Side-chain edits in a minibinder against a Chloroflexia cysteine methyltransferase

The target, a cysteine methyltransferase from Chloroflexia: MEADSPYAAIYAVVSRIPPGRVCTYGRVAALAGLPGHARMVGYALHMLLPHSAVPWWRVINRAGRISNVYAADEQRARLQAEGVEVNDEYRIDLTRFLWDGDDDG

The starting binder, an 89-residue minibinder: MDPILRILREGRGLTIEDLAEIAERILREYGGLFSPRAVAWFRRQRDAFRYVAEELKNDPKQQRDIVAGGMKMLAQYHQEQLEAAARRR

The two are predicted to dock like this:
Amino acid sequence: MEADSPYAAIYAVVSRIPPGRVCTYGRVAALAGLPGHARMVGYALHMLLPHSAVPWWRVINRAGRISNVYAADEQRARLQAEGVEVNDEYRIDLTRFLWDGDDDG
Amino acid sequence: MDPILRILREGRGLTIEDLAEIAERILREYGGLFSPRAVAWFRRQRDAFRYVAEELKNDPKQQRDIVAGGMKMLAQYHQEQLEAAARRR
Repeated sequence: MEADSPYAAIYAVVSRIPPGRVCTYGRVAALAGLPGHARMVGYALHMLLPHSAVPWWRVINRAGRISNVYAADEQRARLQAEGVEVNDEYRIDLTRFLWDGDDDG
Repeated sequence: MDPILRILREGRGLTIEDLAEIAERILREYGGLFSPRAVAWFRRQRDAFRYVAEELKNDPKQQRDIVAGGMKMLAQYHQEQLEAAARRR
């Protein structure tokens, strides 16, 4: 078993998502070296300790919707505090808010 | 030392079902000692591992990755809760 788990790679990618931007589970997976493993990202974020600094709220589904049934209102509130518009159906306009993984600023 | 920590840190060949059972054992043995927030977290992990074990029964690479991550996170939070409990005494 490797010293680095895929969870660590996923958390590193998620931690790179800037405030005010979002990323999808599938894109996080691809950036973490796990293309096609969006569900692994979901599992990793579900496993985050309650006091974690990893910005899990910046990850949404590919339809641009908050799909986290346990903390949907918290996720919406955190995104709104960062200037991300979230509508009444928990949907976000990916054309405006999607982070593409480019660190050029 | 703590037998659950030994299993989580030194165990080999564990399955996702084993992680669910370990989470269940933590809840049973430490549920009255750990914070309500921690109890809820361990319960969610137990339930998630039970679900995931069936979903991934035909994907052994992903199973190994889940087990590796799960062992680490379970051990970390279990240790933190043991330490928090010790400080309350």

The target site combines helical residues, including P6, Y7, R39, M40, Y43, H46 and M47, with loop residues L48 to H51 and Y70. The binder meets it with helices 3 and 4.

All structures and binding changes here are computed from a model's assessment of each interface, and none is measured. Each candidate is compared with the parent sequence, the best design so far, and an edit is carried forward only where stated.

What does A68Q do on binder helix 4?

Prediction: Computed binding stays about level. Alanine has no steady target contact, whereas glutamine reaches target P6. Binder E55 meanwhile loses its hydrogen bond to target Y43, which may offset the gain.

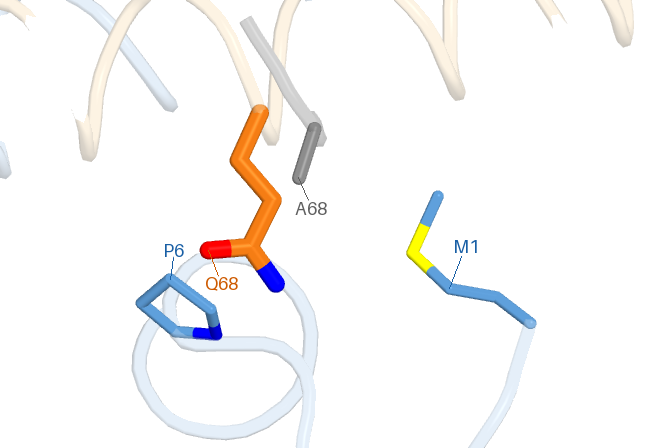
A68Q near target M1 and P6, with the old side chain gray, the new one orange and target residues blue. Throughout, dashed lines are the polar contacts of just the one model drawn; the text counts only contacts that most of the models share.

How does Q45S on helix 3 fare?

Prediction: Computed binding drops sharply. Glutamine hydrogen bonds to the backbone of target H46, and serine is probably too short to do so. The model cannot place this candidate reliably.

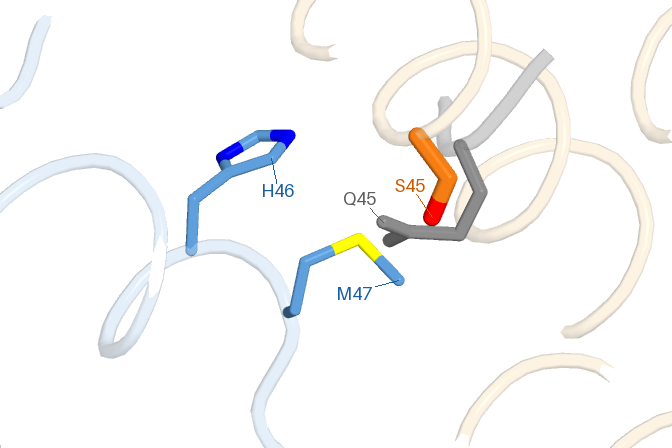
Q45S with target H46 and M47.

What happens with L56V on helix 3?

Prediction: This is expected to be a weaker binder. Leucine only grazes target Y43, yet the smaller, beta-branched valine leaves the binder's placement uncertain.

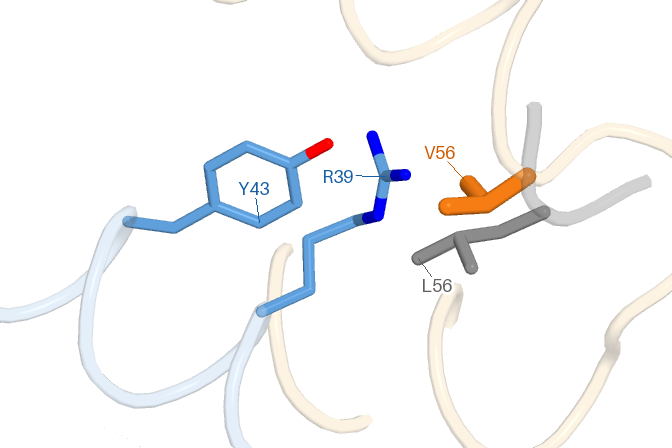
L56V with target R39 and Y43.

And L56F at the same position?

Prediction: Computed binding goes down, again without a dependable pose. The light contact with target Y43 explains little, but losses with both smaller and larger side chains suggest that leucine's shape matters.

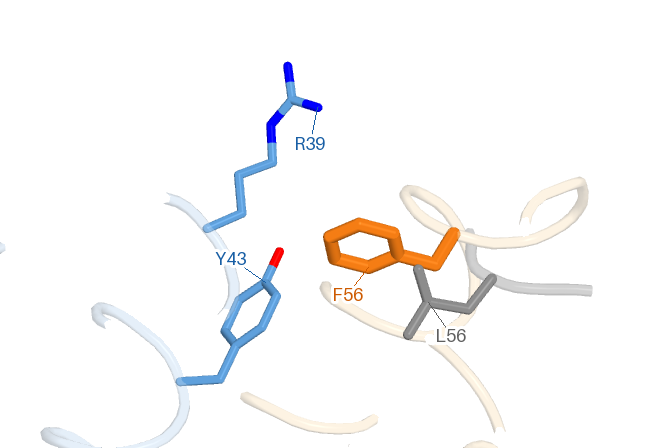
L56F with target R39 and Y43.

What follows from E55L on helix 3?

Prediction: A much weaker binder is expected. Glutamate packs against target R39, forms a salt bridge with it and hydrogen bonds to target Y43. Leucine can make neither polar interaction, which may be why no clear pose emerges.

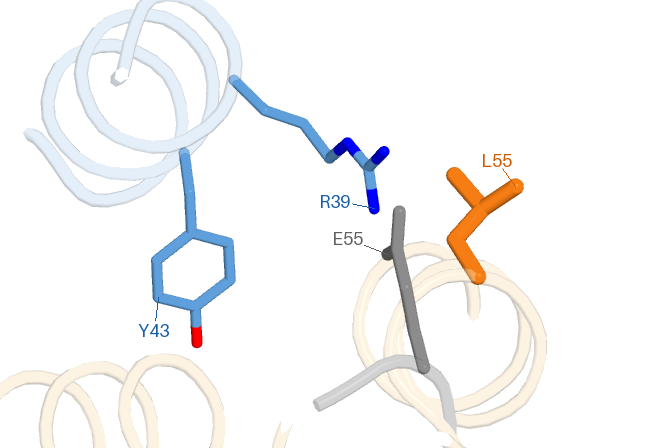
E55L with target R39 and Y43.

What about reversing a charge on helix 4 with D65K?

Prediction: Computed binding falls steeply. Aspartate rests against target P6 and M40, while the lysine candidate has no reliable placement. Either length or charge could be responsible.

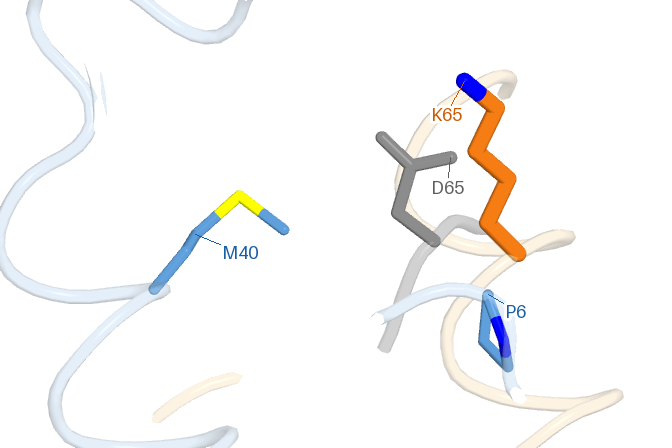
D65K with target P6 and M40.

What does S35P do in a binder loop?

Prediction: Computed binding goes down, and the pose becomes uncertain. Serine has no steady target contact, so contacts do not explain this. Proline may constrain the loop leading into helix 3.

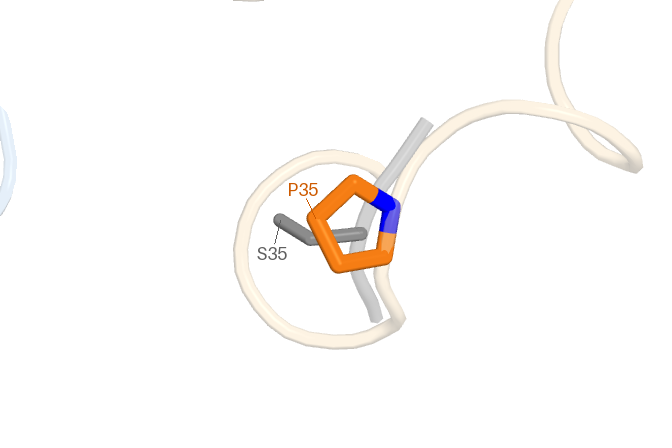
S35P laid onto the parent's pose, with no target residue close enough to draw.

How does I66F on helix 4 compare?

Prediction: Computed binding rises sharply, and I66F enters the parent sequence. Isoleucine lies against target Y7 and Y43, whereas phenylalanine meets Y43 and M47, aromatic and sulfur-bearing neighbors that plausibly suit its ring. Binder Q45 gains a hydrogen bond to target H46, and binder E80 gains packing against target H51. The candidate comes out ahead even though binder R37 lets go of target P50 and binder W41 loses its hydrogen bond to the target L48 backbone.

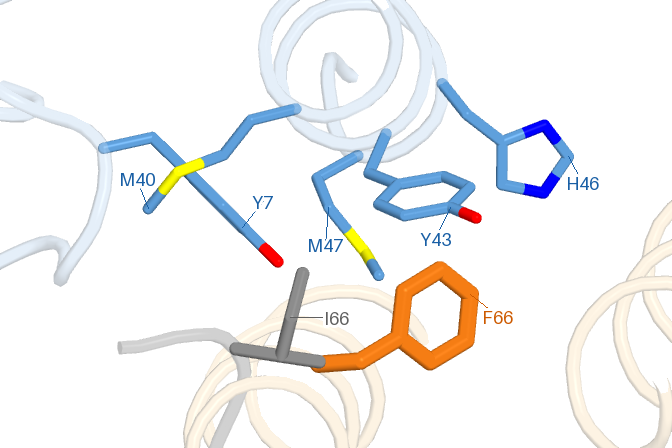
I66F with target Y7, M40, Y43, H46 and M47.

What comes of Y77W on helix 4?

Prediction: This candidate is expected to bind far more weakly. Tyrosine sits against target L49 and P50. The bulkier tryptophan may not fit along that loop, though its pose is too uncertain to tell.

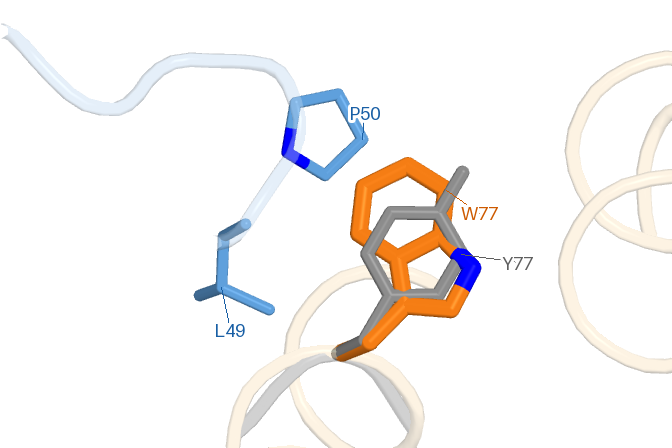
Y77W laid onto the parent's pose, with target L49 and P50.

What happens with M73A on helix 4?

Prediction: Computed binding goes up, so M73A joins I66F in the parent sequence. Methionine presses against target M47, while alanine only brushes M47 and L49. Binder R37 regains its packing and backbone hydrogen bond at target P50, and binder W41 its bond to target L48, although binder Q45 gives up its added bond to target H46. A small side chain may let the target loop settle against helix 3.

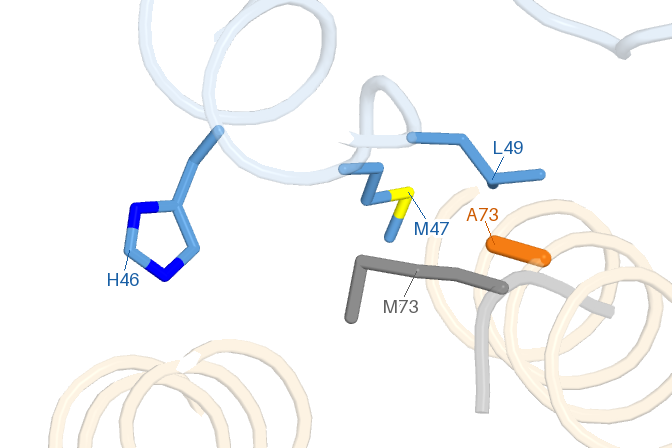
M73A with target H46, M47 and L49.

How does D65E fare?

Prediction: Computed binding goes down a long way. Aspartate touches target P6 in this parent, and glutamate yields no trustworthy pose. Since keeping the charge does not help, extra length may be the problem that glutamate shares with lysine.

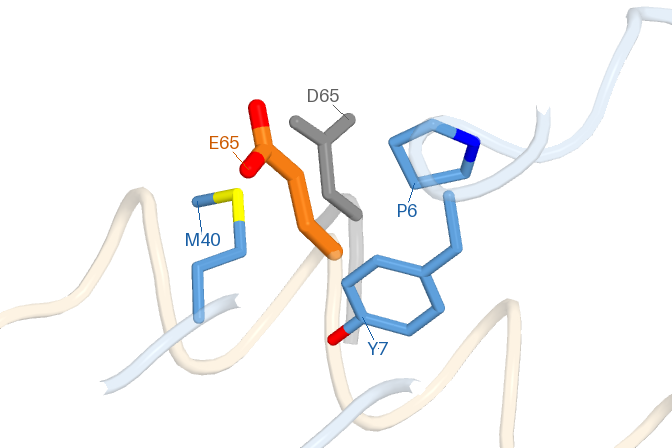
D65E with target P6, Y7 and M40.

What does Q62L do on helix 4?

Prediction: A far weaker binder is expected. Both glutamine and leucine lie against target M40, so the contacts leave the loss unexplained.

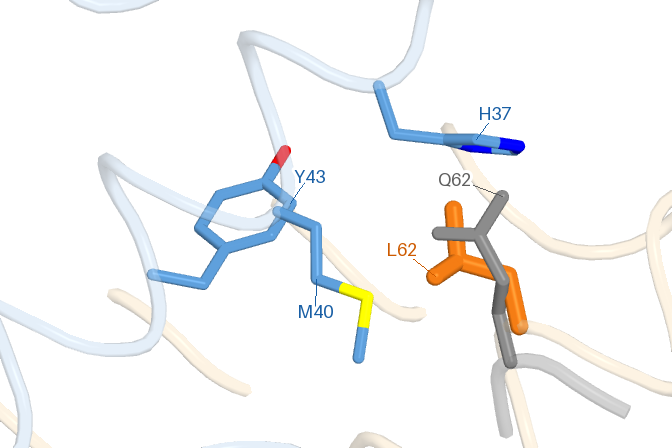
Q62L with target H37, M40 and Y43.

And Q62V?

Prediction: Computed binding falls heavily. Valine scarcely reaches target M40, but leucine keeps that contact and also does poorly. Glutamine's polar amide may therefore matter beyond simple packing.

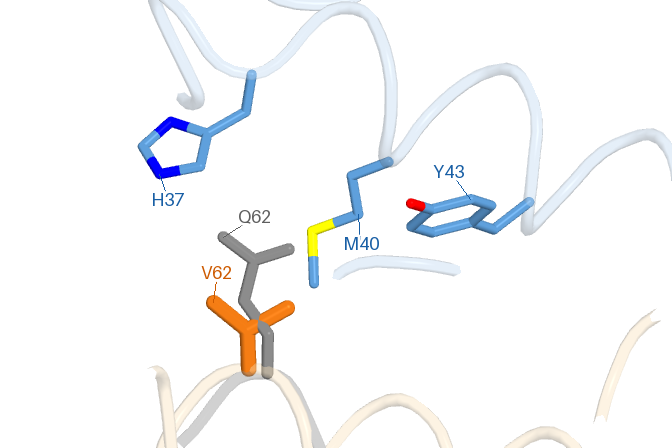
Q62V with target H37, M40 and Y43.

What follows from A73I?

Prediction: Computed binding drops markedly. Isoleucine packs against target M47 and L49, which alanine only skims, but binder R37 loses its packing with target P50 and binder R44 its backbone hydrogen bond to target H46. Local bulk seems to come at the expense of helix 3.

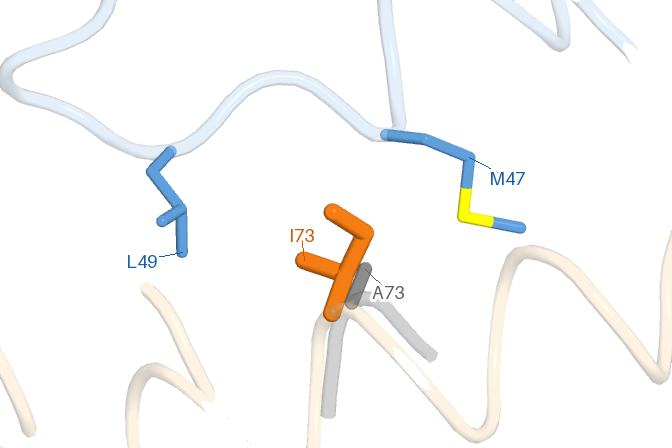
A73I with target M47 and L49.

What about A73W?

Prediction: This is expected to be a much weaker binder. Alanine's light touch on target M47 and L49 gives way to an unresolved pose. Methionine, isoleucine and tryptophan all trail alanine, suggesting there is little room here.

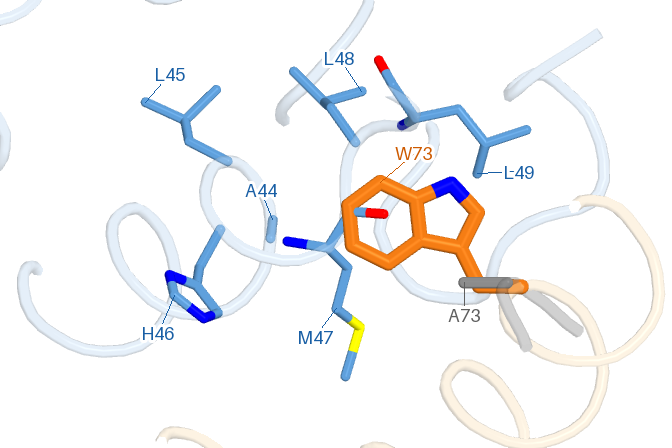
A73W laid onto the parent's pose, with target A44 through L49.

How does R44F on helix 3 compare?

Prediction: Computed binding is far lower. Arginine leans on target Y70 and makes a backbone hydrogen bond to target H46. Phenylalanine gives no convincing placement, perhaps because a rigid ring cannot stand in for a flexible, charged side chain beside the tyrosine.

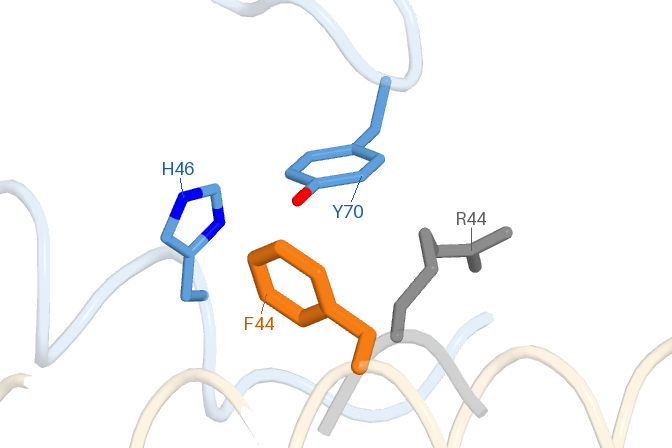
R44F with target H46 and Y70.

What comes of G69H on helix 4?

Prediction: A stronger binder is expected, and G69H is carried into the parent sequence. Glycine makes only glancing contact with target P6 and M47. Histidine packs against target Y7, Y11 and M47 and hydrogen bonds to Y11, apparently filling open space with a ring that also offers the tyrosine a polar partner.

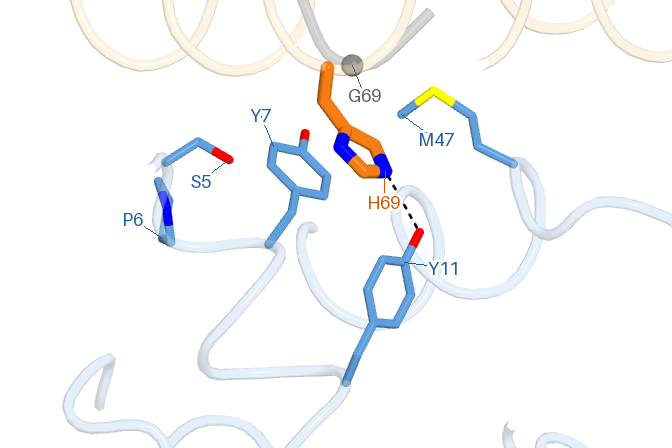
G69H with target P6, Y7, Y11 and M47.

What does Q45S do in this parent sequence?

Prediction: Computed binding goes down. Serine loses glutamine's hydrogen bond to the target H46 backbone and makes no steady contact of its own. New packing between binder F49 and target M47 does not compensate. The loss is milder than before, possibly because the retained edits steady the interface.

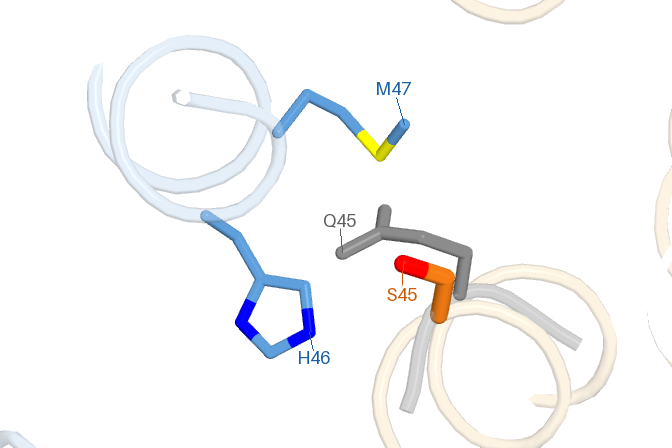
Q45S with target H46 and M47.

What about reversing a charge on helix 3 with R37E?

Prediction: Computed binding is essentially unchanged, and the parent keeps R37. Glutamate still rests against target P50 but lacks arginine's hydrogen bond to its backbone, suggesting that neither this bond nor the positive charge contributes much.

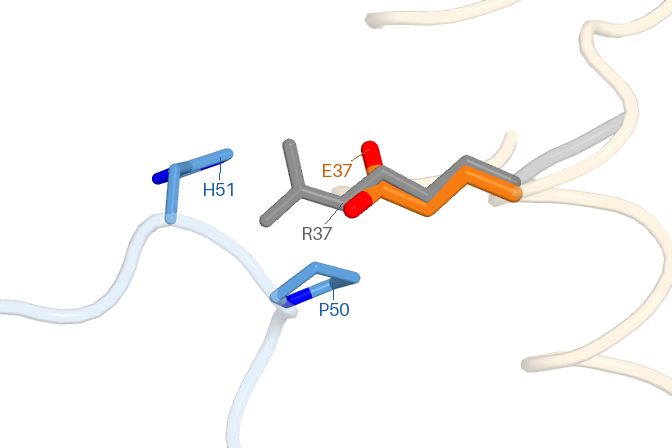
R37E with target P50 and H51.

The best design overall is I66F+M73A+G69H, which has a confidently modelled interface and is expected to bind far more strongly than the start: MDPILRILREGRGLTIEDLAEIAERILREYGGLFSPRAVAWFRRQRDAFRYVAEELKNDPKQQRDFVAHGMKALAQYHQEQLEAAARRR

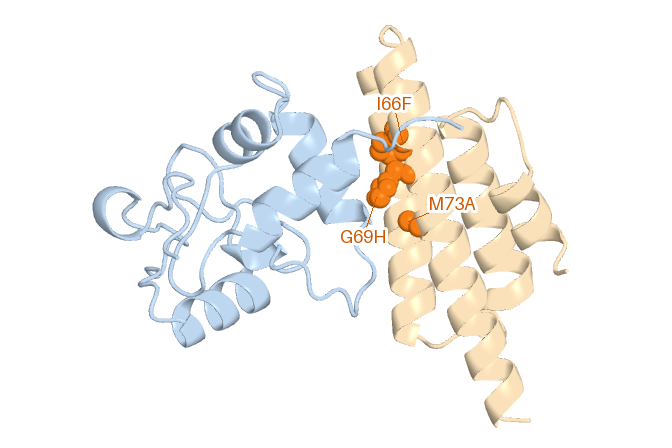
The final complex, with the target pale blue, the binder pale orange and side chains that differ from the start as orange spheres.

Against this target, the predictions favor rings on binder helix 4: F66 against target Y43 and M47, and H69 against target Y7, Y11 and M47, with a hydrogen bond to Y11. Further along, they favor a small alanine at binder position 73 and tyrosine at 77 beside target L49 and P50. On helix 3 they favor an acidic E55 for target R39 and Y43, a Q45 long enough to reach the target H46 backbone, R44 beside target Y70 and L56 against target Y43. Binder Q62 and the short D65 are preferred at target M40 and P6, respectively. Binder W41, A48, V52, Q76 and E80 also line the interface, though no edit tests them.

The predictions disfavor added bulk at binder positions 73 and 77, longer side chains at 65, serine at 45, valine or phenylalanine at 56, proline at 35, and the hydrophobic replacements tried at 44, 55 and 62.